The target is ribonuclease H from Phyllobacteriaceae.

Target sequence: MANRLIAAGSAPKAKKVTDGVHHGGHFRGKKGNRHRGSRSAPRAVFDRALPPGLVVYADGCCDPNPGPGGWGFVAYRDGVEIHAETGGSLQTTNNVMEMTGVLMALQWLAGCADRTGARLFSDSSYVVNGCNDWRHGWKKKGWRRGVEKPLANPDLWRELDAALTAVPIKLEWCKGHAGIIGNERADELSVDGRDEAIEAAQAADPIRQQLAYVA

Starting nanobody, numbered sequentially along the chain: QVQLVESGGGLVQAGDSLRLSCAASGRTSDINTMAWFRQAPGKEREFVAAINWKYGIVYYADSVRGRFTISKDNAKNTVNLRMNSLKSEDTAIYYCAALVGKFIFLSKNPSDYDYWGQGTQVTVSS

Backbone model:
Amino acid sequence: MANRLIAAGSAPKAKKVTDGVHHGGHFRGKKGNRHRGSRSAPRAVFDRALPPGLVVYADGCCDPNPGPGGWGFVAYRDGVEIHAETGGSLQTTNNVMEMTGVLMALQWLAGCADRTGARLFSDSSYVVNGCNDWRHGWKKKGWRRGVEKPLANPDLWRELDAALTAVPIKLEWCKGHAGIIGNERADELSVDGRDEAIEAAQAADPIRQQLAYVA
Amino acid sequence: QVQLVESGGGLVQAGDSLRLSCAASGRTSDINTMAWFRQAPGKEREFVAAINWKYGIVYYADSVRGRFTISKDNAKNTVNLRMNSLKSEDTAIYYCAALVGKFIFLSKNPSDYDYWGQGTQVTVSS
């Protein structure tokens, strides 16, 4: 069994969060052991540096869930941020935003002249497992979990399948909220997108009704 | 088979607001994404904003982010662009576009869009 990753939980509460924010309270990543004789912060240092080559991190958030959400992705080449995108939705779910972040990252990769060796990270086990594994079975069943068993977000899974056909890549899972530079940047972008959606809803004064219905 | 008609353009002063509308008719059930593009004289057509129809997911060009808002009205098959804090560099012909029946999600690329309106002029004076 894979880890019990809960990437699709709620958005982090505050930046100054050493508090493990309601999101599962996992121990930090590994400690960096550079100049510290003893290992005093065991989990925070798990491979926080950006990998070499072309690497992309995607993330999504939605708070409340369902409700306003955002998606984002960032691309690095040899540790240098070369591209970033963000967007949002007034009424969505965390899983839809996580899927959207990955989908937009794949669309960007499809347009790259040289994507040799590209790596794509997400902290959503739903998206990683769906993209790498589960979608193949769903596709054979006509985008269902079984006879008369509907699949959530089937249109978005079709979009992801088409994108992964154009850019064959195996997604890599990364631990959310663990100091991983690219994932934290993607999370920041997703929050920016959510905040933009909230501000747009507030500016849409004539529509006073809640945008909470439906998505 | 999809027709798009823009409205709401005009001459305004810097700092003013305008609201553009794009009404879609014809075979609108296949619309995946609607977008606004703009073209200033002598420049290439540039992306402004897009909205995915089913999921309501929006996407903005950096130059308009925070000032422009794209929204949809499913009952009227209409997409709107509310433009606040207009600047002289926003002066352009604004085009509505529709992406139909493709596996392309929220595209900035004009060549991905299947149907285009005739455009509406927005002029922002000092």

All structures and effects on binding described here are computed, not measured.

## Variant 1

The binder receives Y55T+G56S+F103Y+F105S. In CDR2, Y55 lies against target V96 and L156, and both Y55 and G56 make backbone hydrogen bonds to target S89. In CDR3, F103 touches target A162, while F105 sits among target L103, M104, L156 and E159.

The variant ranks far lower than the starting design, which remains the incumbent. No reliable pose emerges. Removing two rings from a largely hydrophobic surface is a plausible cause, although the four replacements cannot be separated.

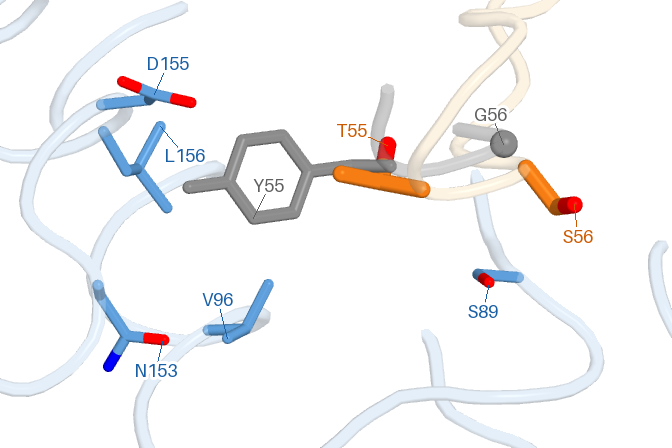
Y55T and G56S near target S89, V96 and L156, with old side chains gray, new ones orange and target residues blue. Each close-up shows one of several predicted models, with close polar atoms joined by dashes; the discussion ignores those that don't recur across predictions.

## Variant 2

Next comes W53L+K54I+V58I+L99I. In CDR2, K54 forms a salt bridge with target D155, and V58 pairs backbone to backbone with target G88. Binder W53 and L99 make no lasting contact.

The modelled interaction gets weaker. I58 keeps the backbone bond, but I54 loses D155, and L53 and I99 add no contacts. Binder F103 leaves target A162, while F105 gains target T100 but loses its bond to Q107. The missing salt bridge is the likeliest cost.

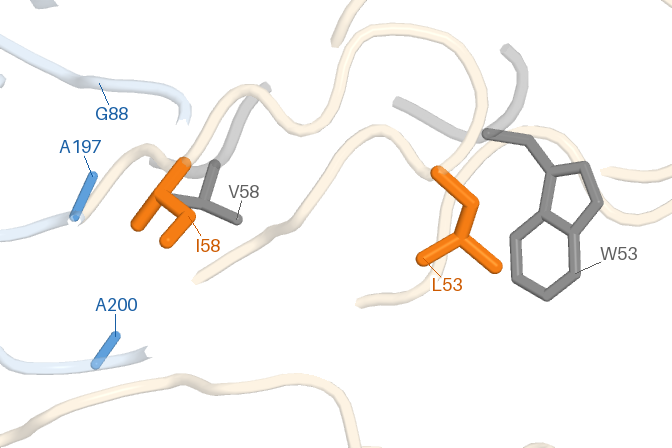
V58I and W53L, with target G88, A197 and A200.

## Variant 3

L106R changes a CDR3 leucine that rests on target M104.

The calculation disfavors it. R106 retains M104, reaches target Q107 and W108, and forms a salt bridge with target E85. However, binder Y59 loses its hold on E85, and G56 its bond to target S89. The arginine may compete for a glutamate that is already well paired.

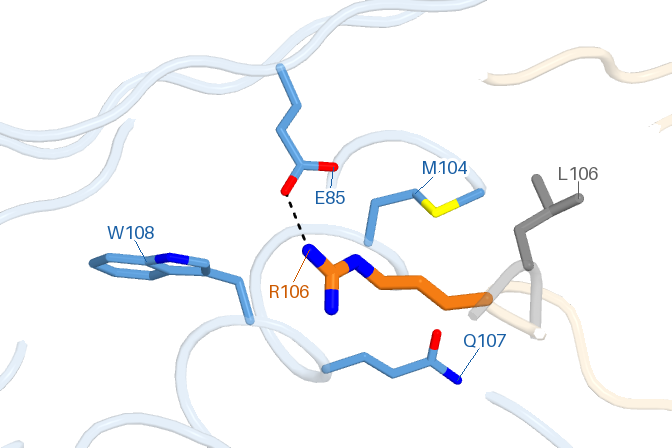
L106R beside target E85, M104, Q107 and W108.

## Variant 4

This variant carries N32H+Y55F+I57T+F103Y. N32, in CDR1, hydrogen-bonds to target E159. Besides its other contacts, Y55 bonds to the backbone of target L156. I57, in CDR2, fits against target W71, M97 and T100, and F103 meets target A162.

The combination is expected to reduce affinity sharply. H32 keeps its bond and Y103 adds target A163, but F55 retains only packing with L156, and T57 only W71. The G56 bond to target S89 also disappears. Losing the tyrosine hydroxyl and the isoleucine's hydrophobic bulk probably loosens CDR2.

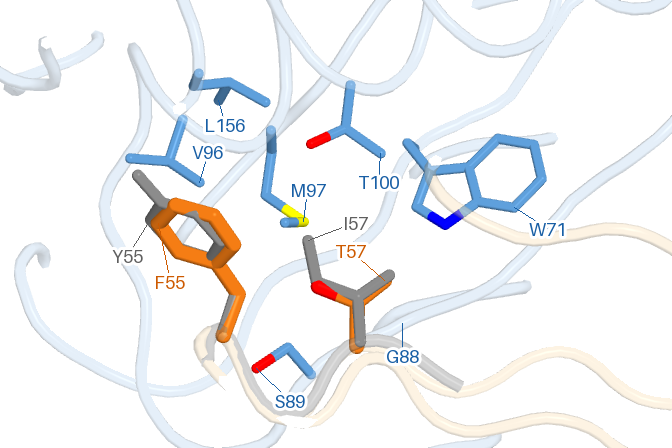
Y55F and I57T among target W71, S89, V96, M97, T100 and L156.

## Variant 5

F105S alone replaces the CDR3 ring lying among target L103, M104, L156 and E159.

It ranks below the incumbent. S105 only grazes E159, and the pose shifts, with binder Y55 gaining a bond to target D155 and G56 losing its bond to target S89. Serine appears too small and polar to cover this patch.

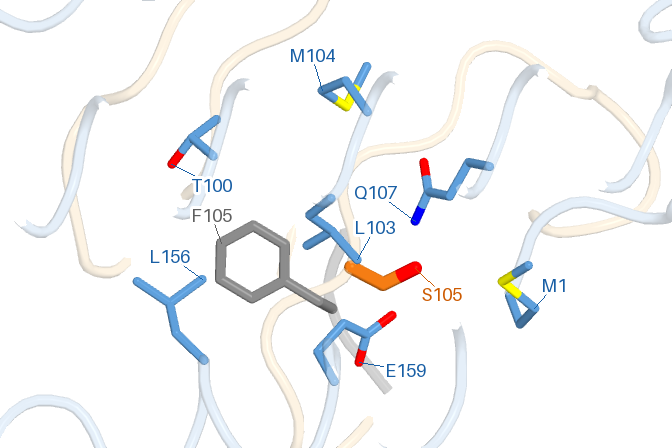
F105S with target L103, M104, Q107, L156 and E159.

## Variant 6

K54R+Y55P+I57P+K108R alters two salt bridges, from binder K54 to target D155 and from CDR3 K108 to target E85. It also replaces the CDR2 pair covering target V96, M97 and T100.

The modelled interaction becomes much weaker, and no dependable placement is found. The arginines preserve charge, so suspicion falls on the prolines, which remove packing surface and constrain the backbone.

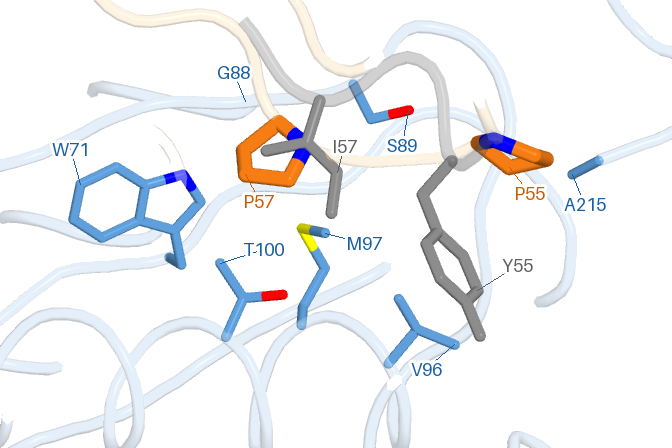
Y55P and I57P laid onto the incumbent's pose, near target W71, S89, V96, M97 and T100.

## Variant 7

Y55W+I57S+K102G+I104Y changes that same CDR2 pair and two lightly engaged CDR3 residues. K102 grazes target E159, and I104 brushes target Q107 and E159.

This set is strongly disfavored by the calculation. The pose is too uncertain to assign contacts. Tryptophan may fit poorly at position 55, and serine probably cannot replace the packing of I57.

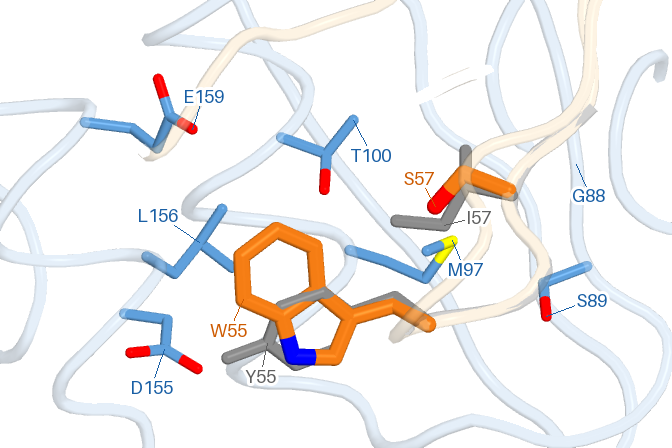
Y55W and I57S laid onto the incumbent's pose, near target S89, M97, T100 and L156.

## Variant 8

In Y55R+I57L+F103Y+F105Y, all four original residues lie against target helices: Y55 at V96 and L156, I57 at M97 and T100, F103 at A162, and F105 around L103 and M104.

The variant ranks far lower and lacks a trustworthy pose. Placing a charge against V96 and L156 could be costly, though altered shapes at binder positions 57 and 105 may contribute.

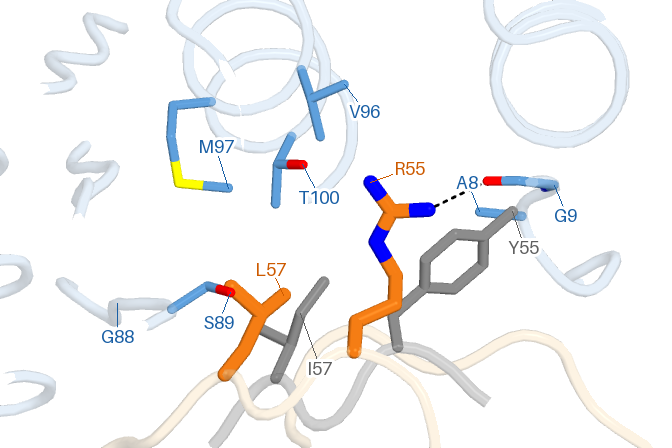
Y55R and I57L near target G88, S89, V96, M97 and T100.

## Variant 9

F105N puts an amide in place of the ring touching target L103, M104, L156 and E159.

Affinity is expected to fall. N105 only brushes target Q107. Binder I104 now reaches L103 and L156, and F103 gains a backbone bond to E159, apparently without compensating. Together with F105S, this suggests that the site needs a large hydrophobic side chain.

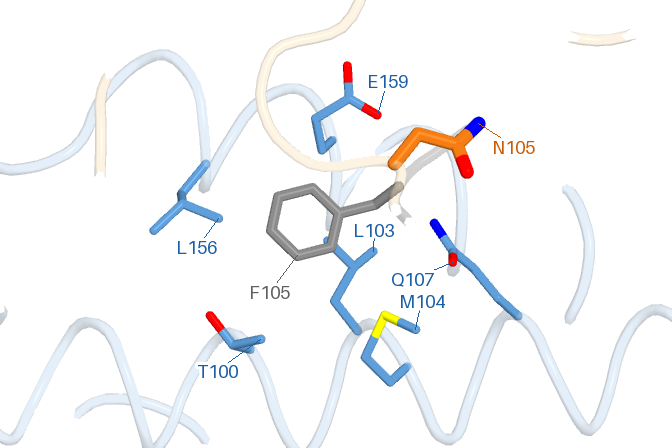
F105N with target L103, M104, Q107 and L156.

## Variant 10

K102Y replaces the CDR3 lysine that makes only glancing contact with target E159.

The variant ranks higher and becomes the incumbent, so K102Y is carried forward. Y102 hydrogen-bonds to target D155 and R158 and lies against R158 and E159. As the pose shifts, binder Y55 gains packing with D155, and F103 a backbone bond to E159. Tyrosine likely suits this charged helix because its ring can rest on the side chains' carbon stems while its hydroxyl meets polar groups.

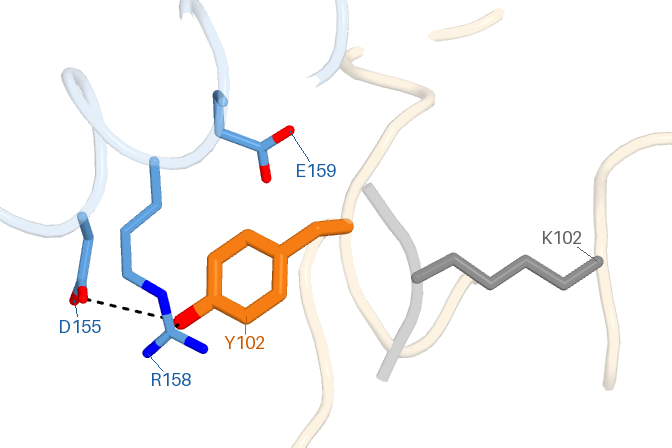
K102Y beside target D155, R158 and E159.

## Variant 11

The new incumbent receives N32D+Y55W+I104N+L106T. N32 bonds to target E159, and Y55 covers target V96, D155 and L156. I104 skims target Q107 and E159, while L106 touches target M104.

The calculation heavily disfavors the result and yields no reliable pose. D32 may repel E159, and T106 offers less hydrophobic surface. Y55W again accompanies a large drop, but is not isolated.

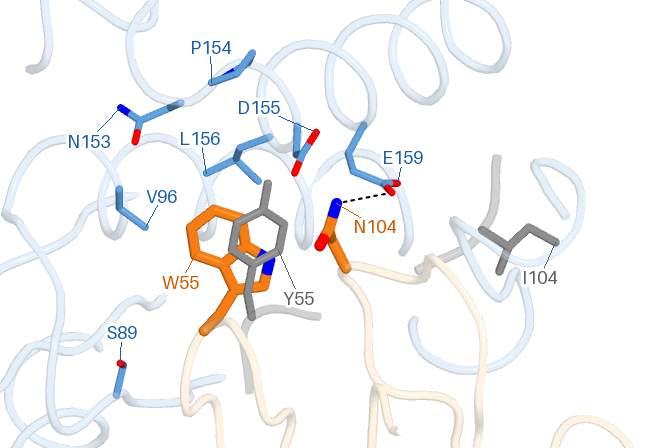
Y55W and I104N near target V96, D155, L156 and E159.

## Variant 12

The replacements are K54M+G56S+Y59E+I104T. Y59, in CDR2, lies against target W71, E85 and M104 and hydrogen-bonds to E85. K54 pairs with target D155, G56 bonds to target S89, and I104 makes only light contact.

The modelled interaction weakens greatly, leaving the binder's placement unresolved. E59 would face the like charge of E85, and M54 cannot form a salt bridge. Either could contribute, as could lost flexibility at position 56.

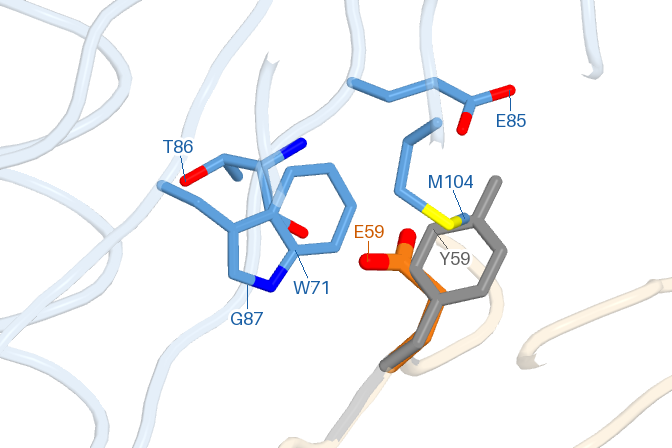
Y59E laid onto the incumbent's pose, with target W71, E85 and M104.

## Variant 13

N32Q lengthens the CDR1 amide that hydrogen-bonds to target E159.

It ranks lower than the incumbent. Q32 keeps the bond, the pose shifts, and binder L106 gains a backbone bond to target Q107. These contacts do not explain the decline.

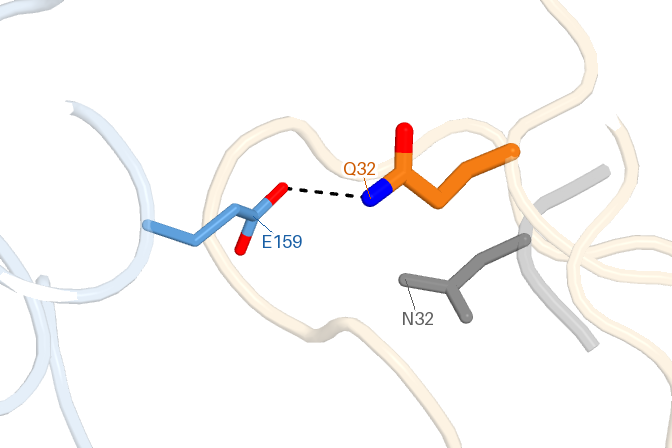
N32Q beside target E159.

## Variant 14

N52Y+W53L+V58I+F103G is tried on the K102Y incumbent. In CDR2, N52 and W53 lack steady contacts, and V58 pairs with the backbone of target G88. F103 touches target A162 and makes a backbone bond to target E159.

The combination is expected to enhance affinity and becomes the incumbent. In a shifted pose, Y52 lies against target L156 and E159 and hydrogen-bonds to E159. I58 adds a backbone bond to target W71, while G103 keeps its backbone bond but gives up A162. Binder Y55 gains contacts with target S89 and N153, and I57 with L156. The bonds from binder N32 to E159 and from Y102 to target R158 are lost.

Y52 plausibly helps by filling unused space, but no replacement is isolated. W53L and V58I also appear in the lower-ranked variant 2, so they do not guarantee a gain.

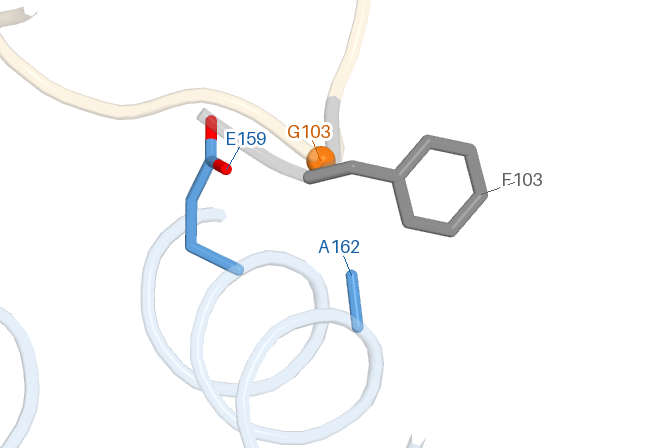
F103G with target E159 and A162.

## The resulting design

Variant 14 is the best overall. It carries N52Y+W53L+V58I+K102Y+F103G, ranks far higher than the start, and has a confidently predicted interface.

Final sequence: QVQLVESGGGLVQAGDSLRLSCAASGRTSDINTMAWFRQAPGKEREFVAAIYLKYGIIYYADSVRGRFTISKDNAKNTVNLRMNSLKSEDTAIYYCAALVGYGIFLSKNPSDYDYWGQGTQVTVSS

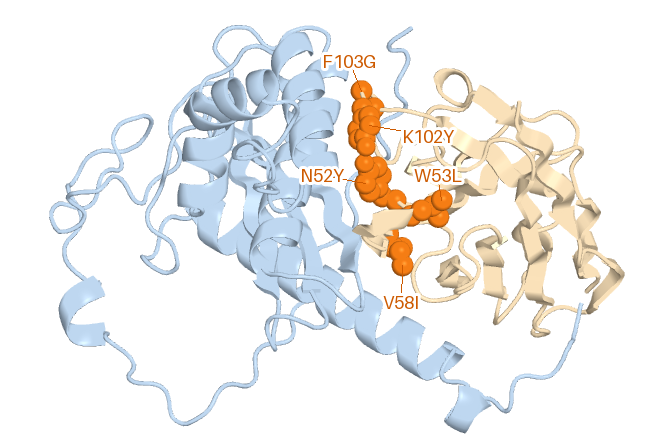
The final complex, with the target pale blue, the binder pale orange and side chains that differ from the start as orange spheres.

## What this target wants

The predictions favor hydrophobic coverage of target V96, M97, T100, L103, M104 and L156, supplied by binder Y55, I57, F105 and L106. The evidence is most direct for the large ring at 105. Alongside, binder positions 55, 56 and 58 make backbone bonds to the target strands at S89, G88 and W71.

At the charged margins, the preferred design uses tyrosines that both pack and hydrogen-bond: Y102 at target D155, Y52 at target E159 and Y59 at target E85. Only Y102 is tested alone. Binder K54, K108 and framework R65 supply positive charges opposite target D155, E85 and E196, respectively. Position 103 can do without its ring in the final combination.

The calculations argue against small polar residues at binder position 105, arginine at 106 and glutamine at 32. Less directly, since the evidence comes from combined replacements, they discourage changing Y55 or I57, removing the charge at 54, and placing acidic side chains opposite the target's glutamates.